# Reshaping a minibinder against EthD

How does a small helical protein grip a surface where oily side chains lie among charged ones? Burying hydrocarbon is usually rewarding, but any polar group buried with it gives up water and needs a new partner. That is the problem on EthD, a bacterial ethyl tert-butyl ether degradation protein, at a site built from helices, strands and loops.

Target sequence: MPKLIVLYPQPANVATFEQRYRSEHAPMVVQKVPGLKKFLAAQVLGTPAGAAPYQRVAELYFDSMESLQAAMTSEGGKATVAHAMEISTGGPPIVLIAEDDKAV

Starting binder, 84 residues: QNKLKKRLRKRARKLIKKLSKENGGDSELAEEVKEIVDEFIDEMDDDGISEATYEFMLQLAILLYIIYNKKKKKKKKKKKKKKQ

Here is the predicted structure of the unmutated complex.
């Protein structure tokens, strides 16, 4: 399955970012991103080399690259991206386009 | 607004070339993506969104169009070979 991986740079205020992410952004993803099949979001706890450069990682799963592309160019996808940019006070989110290996 | 769209279109041309090279696209694919991206830019509204946010959206849209259209071209090539 193709997916978006979203990494949020450390924000100016972690408590504020986490409040907006949980109360505004995560519900918006579920409500407005069409064709979303699975949504995983995790707080980054740290790295063995020191402080983590990211506060959160999210994974958005779709049935196909066609579905993913349509979602991210839709009005709901655009609104979600704009909100992500707004709350990510540590800088623009890093977005990776990826696909899981088959479990075989 | 016309100035913003002109700047974004110029940046889009550079990004399409760069991202196509880095993701195995050819010049034909780059031209097809150009048309789709021009429509994306033309549909942008003056809604208080920053230029930085539009540039981020543009980078994402270009990459997604390149990946999608590259897969689409591979499917068409396989169909032609099977037909022959």

All structures and outcomes here are computed, with binding judged by a model's score for the interface rather than by experiment. Every substitution is in the binder, and each mutant is compared with the parent, the best design so far. The first parent has no reliable pose on the target.

## Met57→Tyr/Tyr65→Leu

Both positions lie in the binder's helix 3, with no contacts that can be assigned. The mutant is inferior by the score. It also lacks a dependable pose, so the structure offers no explanation.

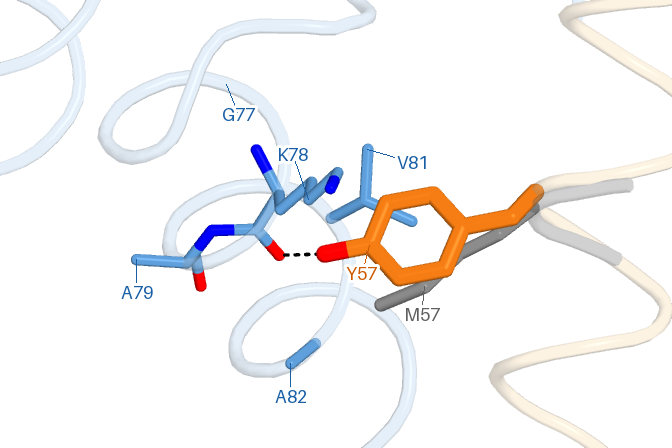
Met57→Tyr near target Lys78, Val81 and Ala82, with the old side chain gray, the new one orange and target residues blue. In every panel, a dashed line is a polar contact in that particular model; only those that persist from model to model count as bonds in the text.

## Asp47→Glu/Phe56→Tyr

An acid in helix 2 lengthens and a ring in helix 3 gains a hydroxyl, neither having known partners. Predicted binding is essentially unchanged, and the parent stays. These conservative changes leave the pose unresolved.

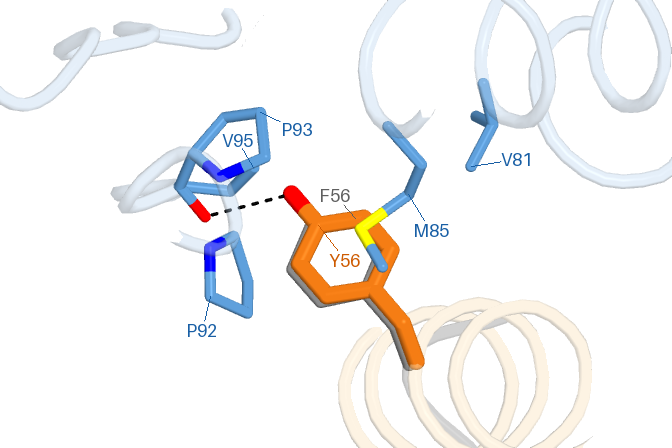
Phe56→Tyr beside target Val81, Met85 and Pro93.

## Phe56→Met/Ile67→Tyr/Lys71→Phe

Three helix 3 residues, still without assignable contacts, change together. The mutant is predicted to bind worse. No clear pose emerges to show why.

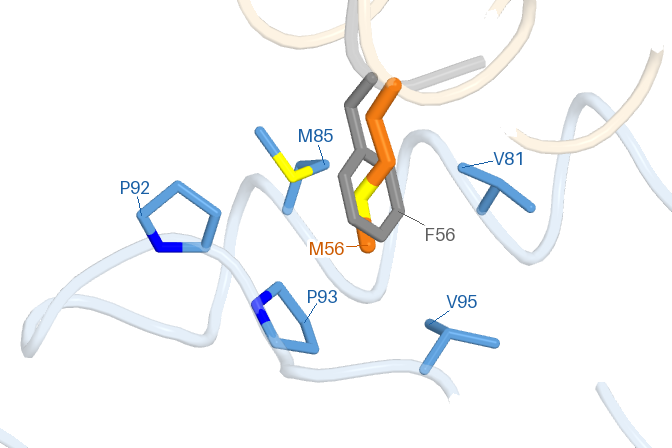
Phe56→Met near target Met85, Pro92 and Val95.

## Phe56→Ile/Tyr68→Arg/Lys71→Val

This set removes two rings and moves a positive charge along the unplaced helix 3. It is predicted to destabilize the complex, and the placement remains too uncertain to interpret.

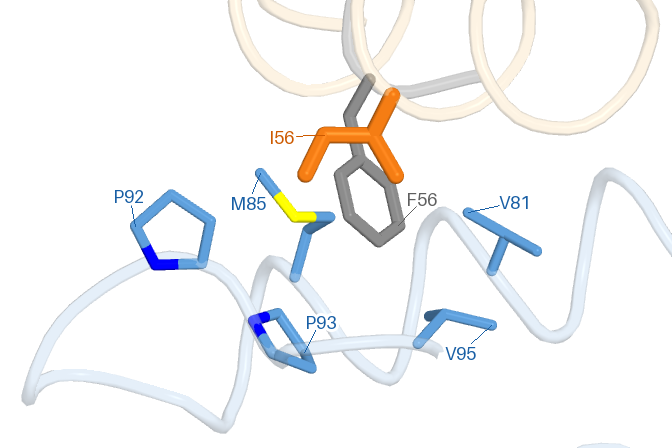
Phe56→Ile with target Val81, Met85 and Pro92.

## Met57→Tyr/Ala61→Val

Two residues a turn apart in helix 3, with no established contacts, grow bulkier. The mutant is predicted to bind far better and becomes the parent.

A defined pose appears. Tyr57 rests against target Met72, Lys78 and Val81 and hydrogen-bonds to the Met72 backbone, while Val61 meets target Thr73. Tyrosine seems well suited here, offering a broad nonpolar face and a polar tip. Yet it gave no gain alongside Leu65 earlier, so its context evidently matters.

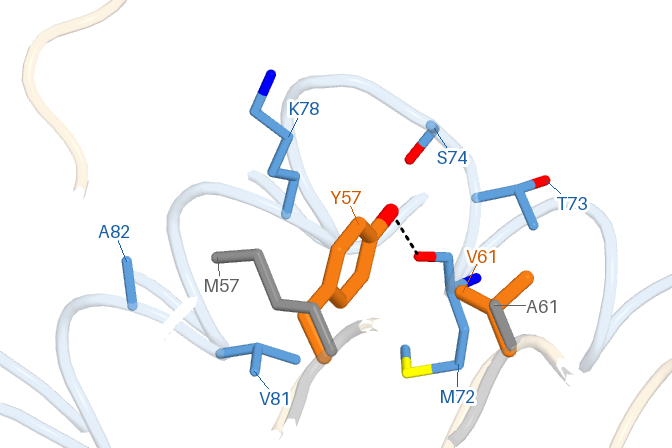
Met57→Tyr and Ala61→Val among target Met72, Thr73, Lys78 and Val81.

## Asp45→Tyr/Tyr57→Arg

Asp45, in helix 2, forms a salt bridge with target Lys78 and lies near target Glu75, while Tyr57 holds its new backbone bond. The mutant is far inferior by the score. The pose dissolves, plausibly because an acid is lost and a positive charge arrives beside that same lysine.

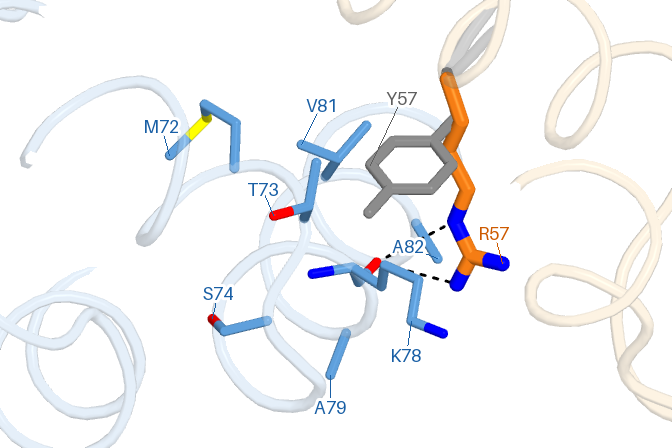
Tyr57→Arg near target Met72, Lys78 and Val81.

## Phe56→Tyr/Leu64→Val

Phe56 sits against target Val81, Met85, Pro92, Pro93 and Val95. Leu64 touches target Leu68, Gln69, Met72 and Ile97. The pair is predicted to stabilize the complex and is carried forward.

Tyr56 keeps all its neighbors except Val95 and hydrogen-bonds to the target's Pro93 backbone, while Val64 retains leucine's partners. Binder Leu60 and Tyr68 pick up target Val95 and Met65, respectively, though binder Tyr54 lets go of target Lys78. The added hydroxyl, which made no evident difference before there was a pose, may now help, but the smaller Val64 could also contribute.

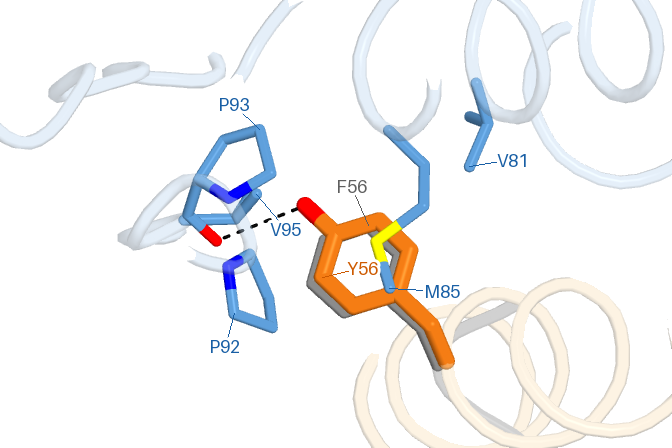
Phe56→Tyr against target Val81, Met85, Pro92 and Pro93.

## Ala52→Pro/Tyr65→Leu

Ala52, early in helix 3, has no lasting target contact, and Tyr65 leans on target Gln69 and Thr73. This mutant is superior by the score and takes over as parent.

Pro52 stays off the target, Leu65 touches only Gln69, and binder Val61 loses its hold on target Thr73. The contacts do not explain the gain, although proline can suit the start of a helix.

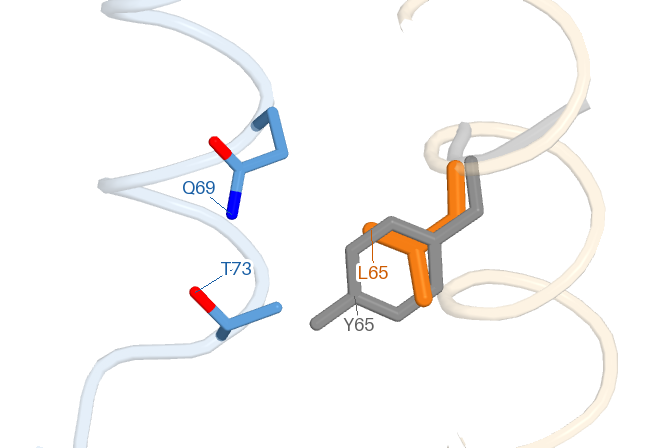
Tyr65→Leu beside target Gln69 and Thr73.

## Tyr56→Asp/Leu60→Ile/Leu65→Met

Tyr56 fills the patch around target Met85 and Pro93, Leu60 touches target Met72 and Val95, and Leu65 meets target Gln69. Predicted binding is much worse, and no reliable pose survives. Putting a small charged group on a nonpolar patch is the likeliest cause, though the other substitutions may add to it.

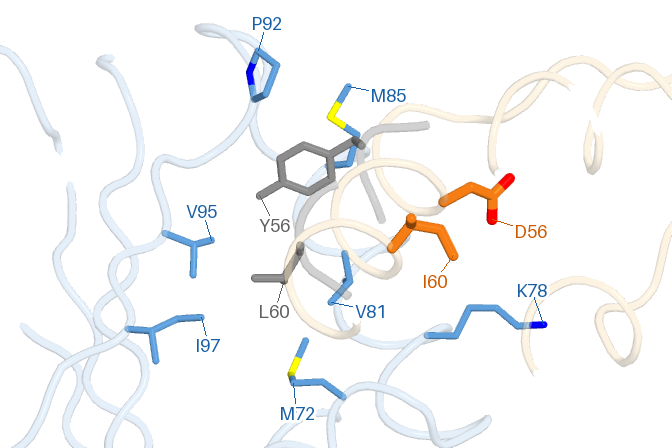
Tyr56→Asp and Leu60→Ile laid onto the parent's pose, near target Met72, Val81, Met85 and Val95.

## Phe40→Asn/Leu65→Gln

Phe40 reaches from helix 2 to target Thr73, and Leu65 lies against target Gln69. The two polar replacements are predicted to destabilize the complex.

Asn40 makes no steady contact, whereas Gln65 adds a hydrogen bond to Gln69. Such a bond must compete with water and may not repay the loss of nonpolar surface.

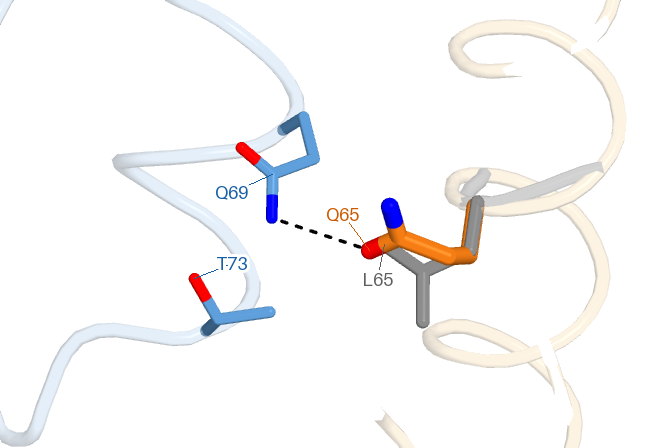
Leu65→Gln with target Gln69 and Thr73.

## Phe40→Leu/Asp46→Glu/Leu63→Ala

Phe40 contacts target Thr73, Asp46 in helix 2 has no regular partner, and Leu63 in helix 3 touches target Ile97. The mutant is predicted to bind better, making it the new parent.

Leu40 only grazes target Thr73 and Lys78, Ala63 just brushes Ile97, and Glu46 stays clear. Meanwhile, binder Glu43 gains a salt bridge to Lys78, despite nearing target Glu75, and binder Asp47 settles against the same lysine. Trimming bulk may let helix 2 sit more favorably.

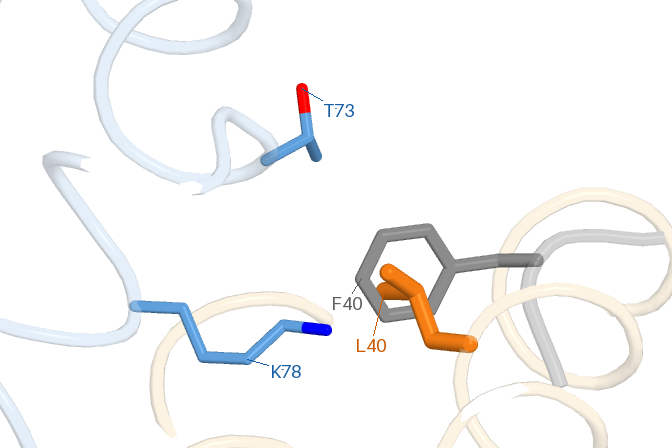
Phe40→Leu near target Thr73 and Lys78.

## Tyr57→Leu/Val64→Met

Tyr57 bonds to the target's Met72 backbone and covers target Lys78 and Val81. Val64 nestles among target Leu68, Gln69 and Ile97. By the score, the mutant is far inferior.

Leu57 keeps the packing but cannot make the hydrogen bond, and Met64 trades Gln69 for Met72. Binder Tyr54 also loses a bond to Lys78. Several new contacts elsewhere fail to compensate, suggesting that hydrophobicity alone is not enough at 57, although Met64 may share responsibility.

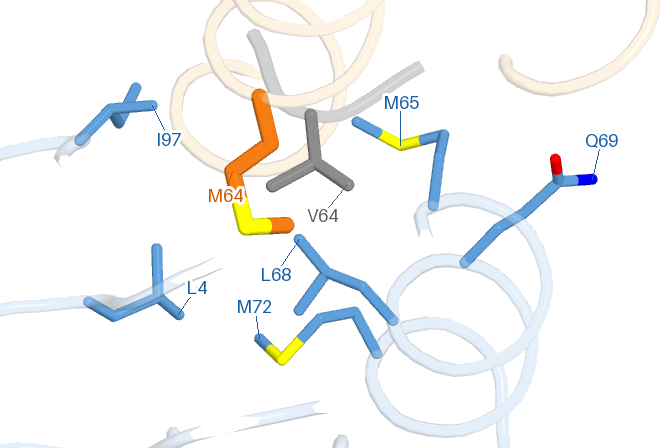
Val64→Met among target Leu68, Gln69, Met72 and Ile97.

## Tyr57→His/Val64→Glu

The same two residues, with the same contacts, now become more polar. This is predicted to destabilize the complex greatly, and the pose is lost. Histidine may be too short to reach the backbone, and glutamate would probably be costly to bury between target Leu68 and Ile97.

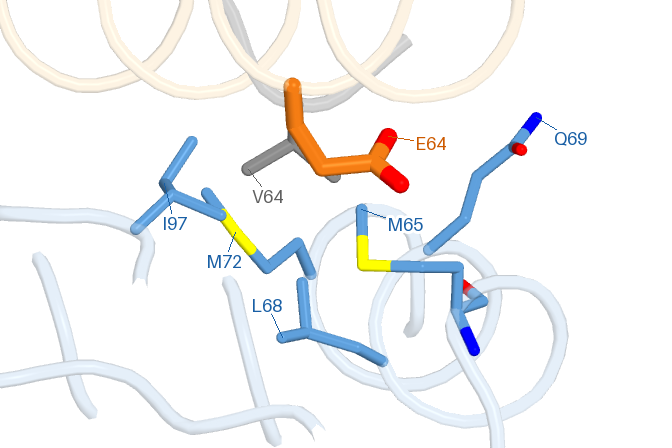
Val64→Glu near target Leu68, Met72 and Ile97.

## Tyr57→Asp/Leu60→Phe/Tyr68→Ile

Alongside Tyr57 and its backbone bond, Leu60 now touches target Val81 and Val95, and Tyr68 in helix 3 spans target Met65, Glu66 and Gln69. The mutant is predicted to bind far worse and has no dependable pose. Losing two tyrosines likely strips away packing, while Phe60 may crowd the interface.

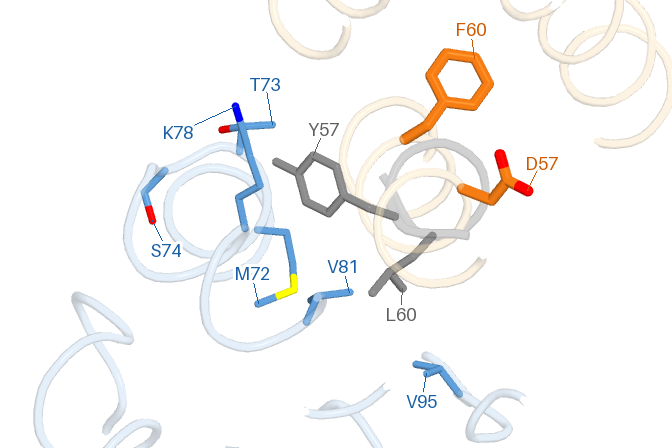
Tyr57→Asp and Leu60→Phe overlaid on the parent's pose, with target Met72, Lys78, Val81 and Val95.

## Glu31→Lys/Asp47→Glu/Tyr54→Ala

Glu31 in helix 2 makes no persistent contact. Asp47 and helix 3's Tyr54 both engage target Lys78, by salt bridge and hydrogen bond respectively. The score is about level, so the parent remains.

Lys31 and Ala54 stay off the target, but Glu47 preserves the bridge and binder Met44 moves against Lys78. Tyr54 appears dispensable in this setting.

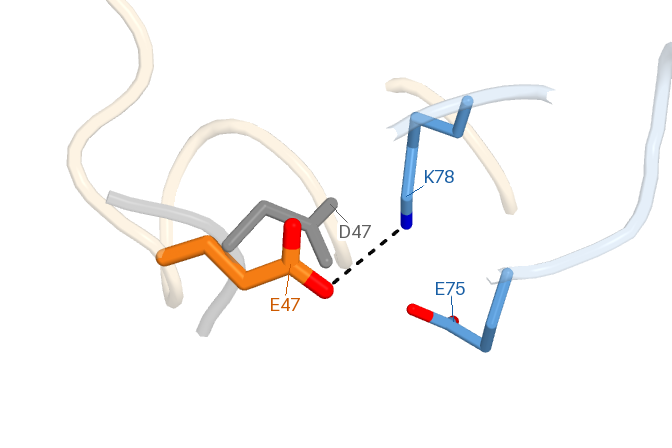
Asp47→Glu beside target Glu75 and Lys78.

## Asn23→Tyr/Val64→Ile

Asn23 in helix 1 has no steady partner, while Val64 touches target Leu68, Gln69 and Ile97. Predicted binding hardly moves, and the mutant is not kept. Tyr23 finds no partner either, and Ile64 adds target Met72, so this spot seems to tolerate an extra carbon.

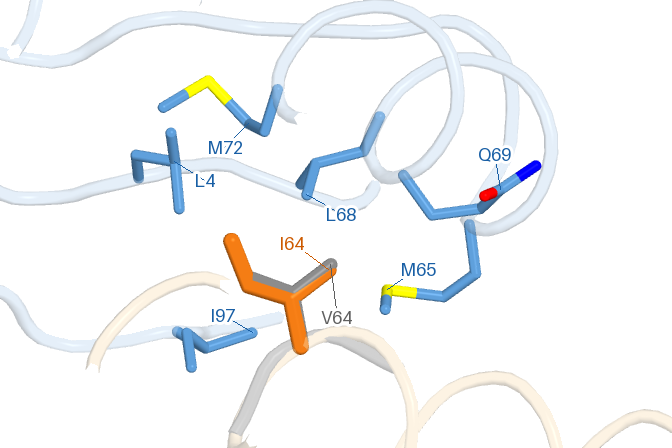
Val64→Ile with target Leu68, Gln69, Met72 and Ile97.

## Leu40→Val/Val61→Ile/Ala63→Lys

All three contacts are faint: Leu40 with target Thr73 and Lys78, Val61 with target Met72 and Thr73, and Ala63 with target Ile97. The combination is predicted to destabilize the complex severely, leaving no trustworthy pose. A light touch need not mean spare room, and a larger residue at 61 or a charge beside Ile97 could disrupt the fit.

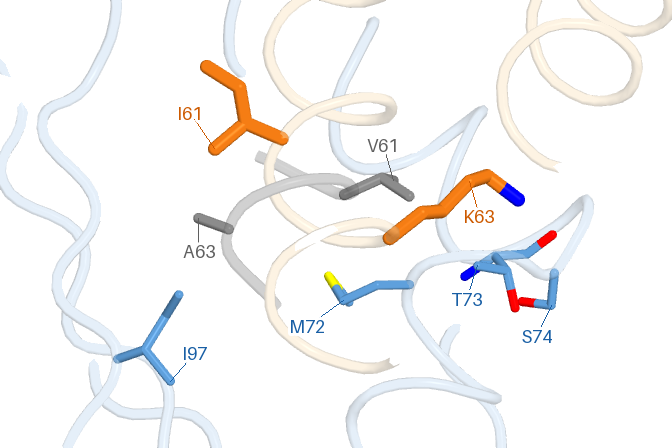
Val61→Ile and Ala63→Lys placed on the parent's pose, near target Met72, Thr73 and Ile97.

## Ile36→Pro/Glu43→Lys

In helix 2, Ile36 skims target Thr73, and Glu43 bridges to target Lys78 while sitting near target Glu75. The mutant roughly ties by the score, and the parent stands.

Pro36 loses its contact, Lys43 only brushes Glu75, and binder Tyr54 drops its bond to Lys78. Relief from repulsion by Glu75 may offset the lost salt bridge.

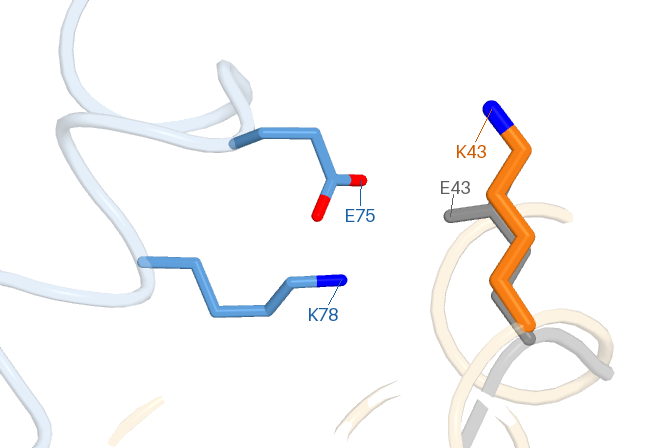
Glu43→Lys near target Glu75 and Lys78.

## The resulting design

The best design carries Phe40→Leu/Asp46→Glu/Ala52→Pro/Phe56→Tyr/Met57→Tyr/Ala61→Val/Leu63→Ala/Leu64→Val/Tyr65→Leu. It is predicted to bind far better than the start, with a confidently modelled interface.

Final sequence: QNKLKKRLRKRARKLIKKLSKENGGDSELAEEVKEIVDELIDEMDEDGISEPTYEYYLQLVIAVLIIYNKKKKKKKKKKKKKKQ

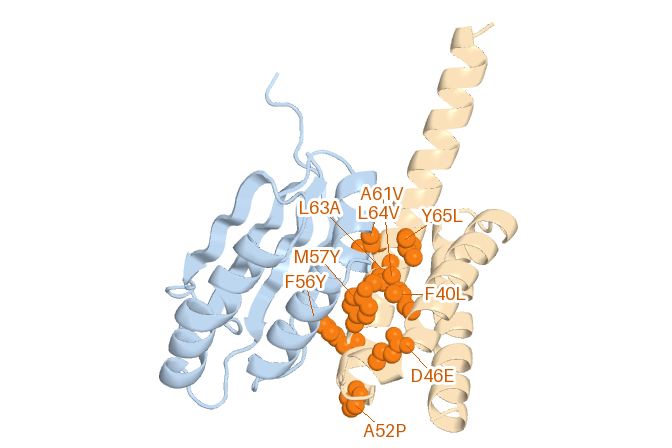
The final complex, with the target pale blue, the binder pale orange and side chains that differ from the start as orange spheres.

## What EthD wants from a binder

The predictions favor a helix bearing tyrosines at 56 and 57, each combining nonpolar packing with a hydrogen bond to the target backbone, at Pro93 and Met72 respectively. Every mutant that replaces either tyrosine in a parent fares far worse, though always with other substitutions present.

Further along, the favored design puts leucine at 60 against target Val81 and Val95, and valine at 64 against target Leu68 and Ile97, where isoleucine also fits. Binder Leu65, Ile67 and Tyr68 extend the packing over target Gln69 and Met65. At the margins, binder Lys71 pairs with target Glu99 and helix 2 acids pair with target Lys78, although the bridge from 43 appears expendable.

The predictions argue against charges at binder positions 56, 57, 63 and 64, against making 40 and 65 polar together, and against assuming that more contacts mean a better design.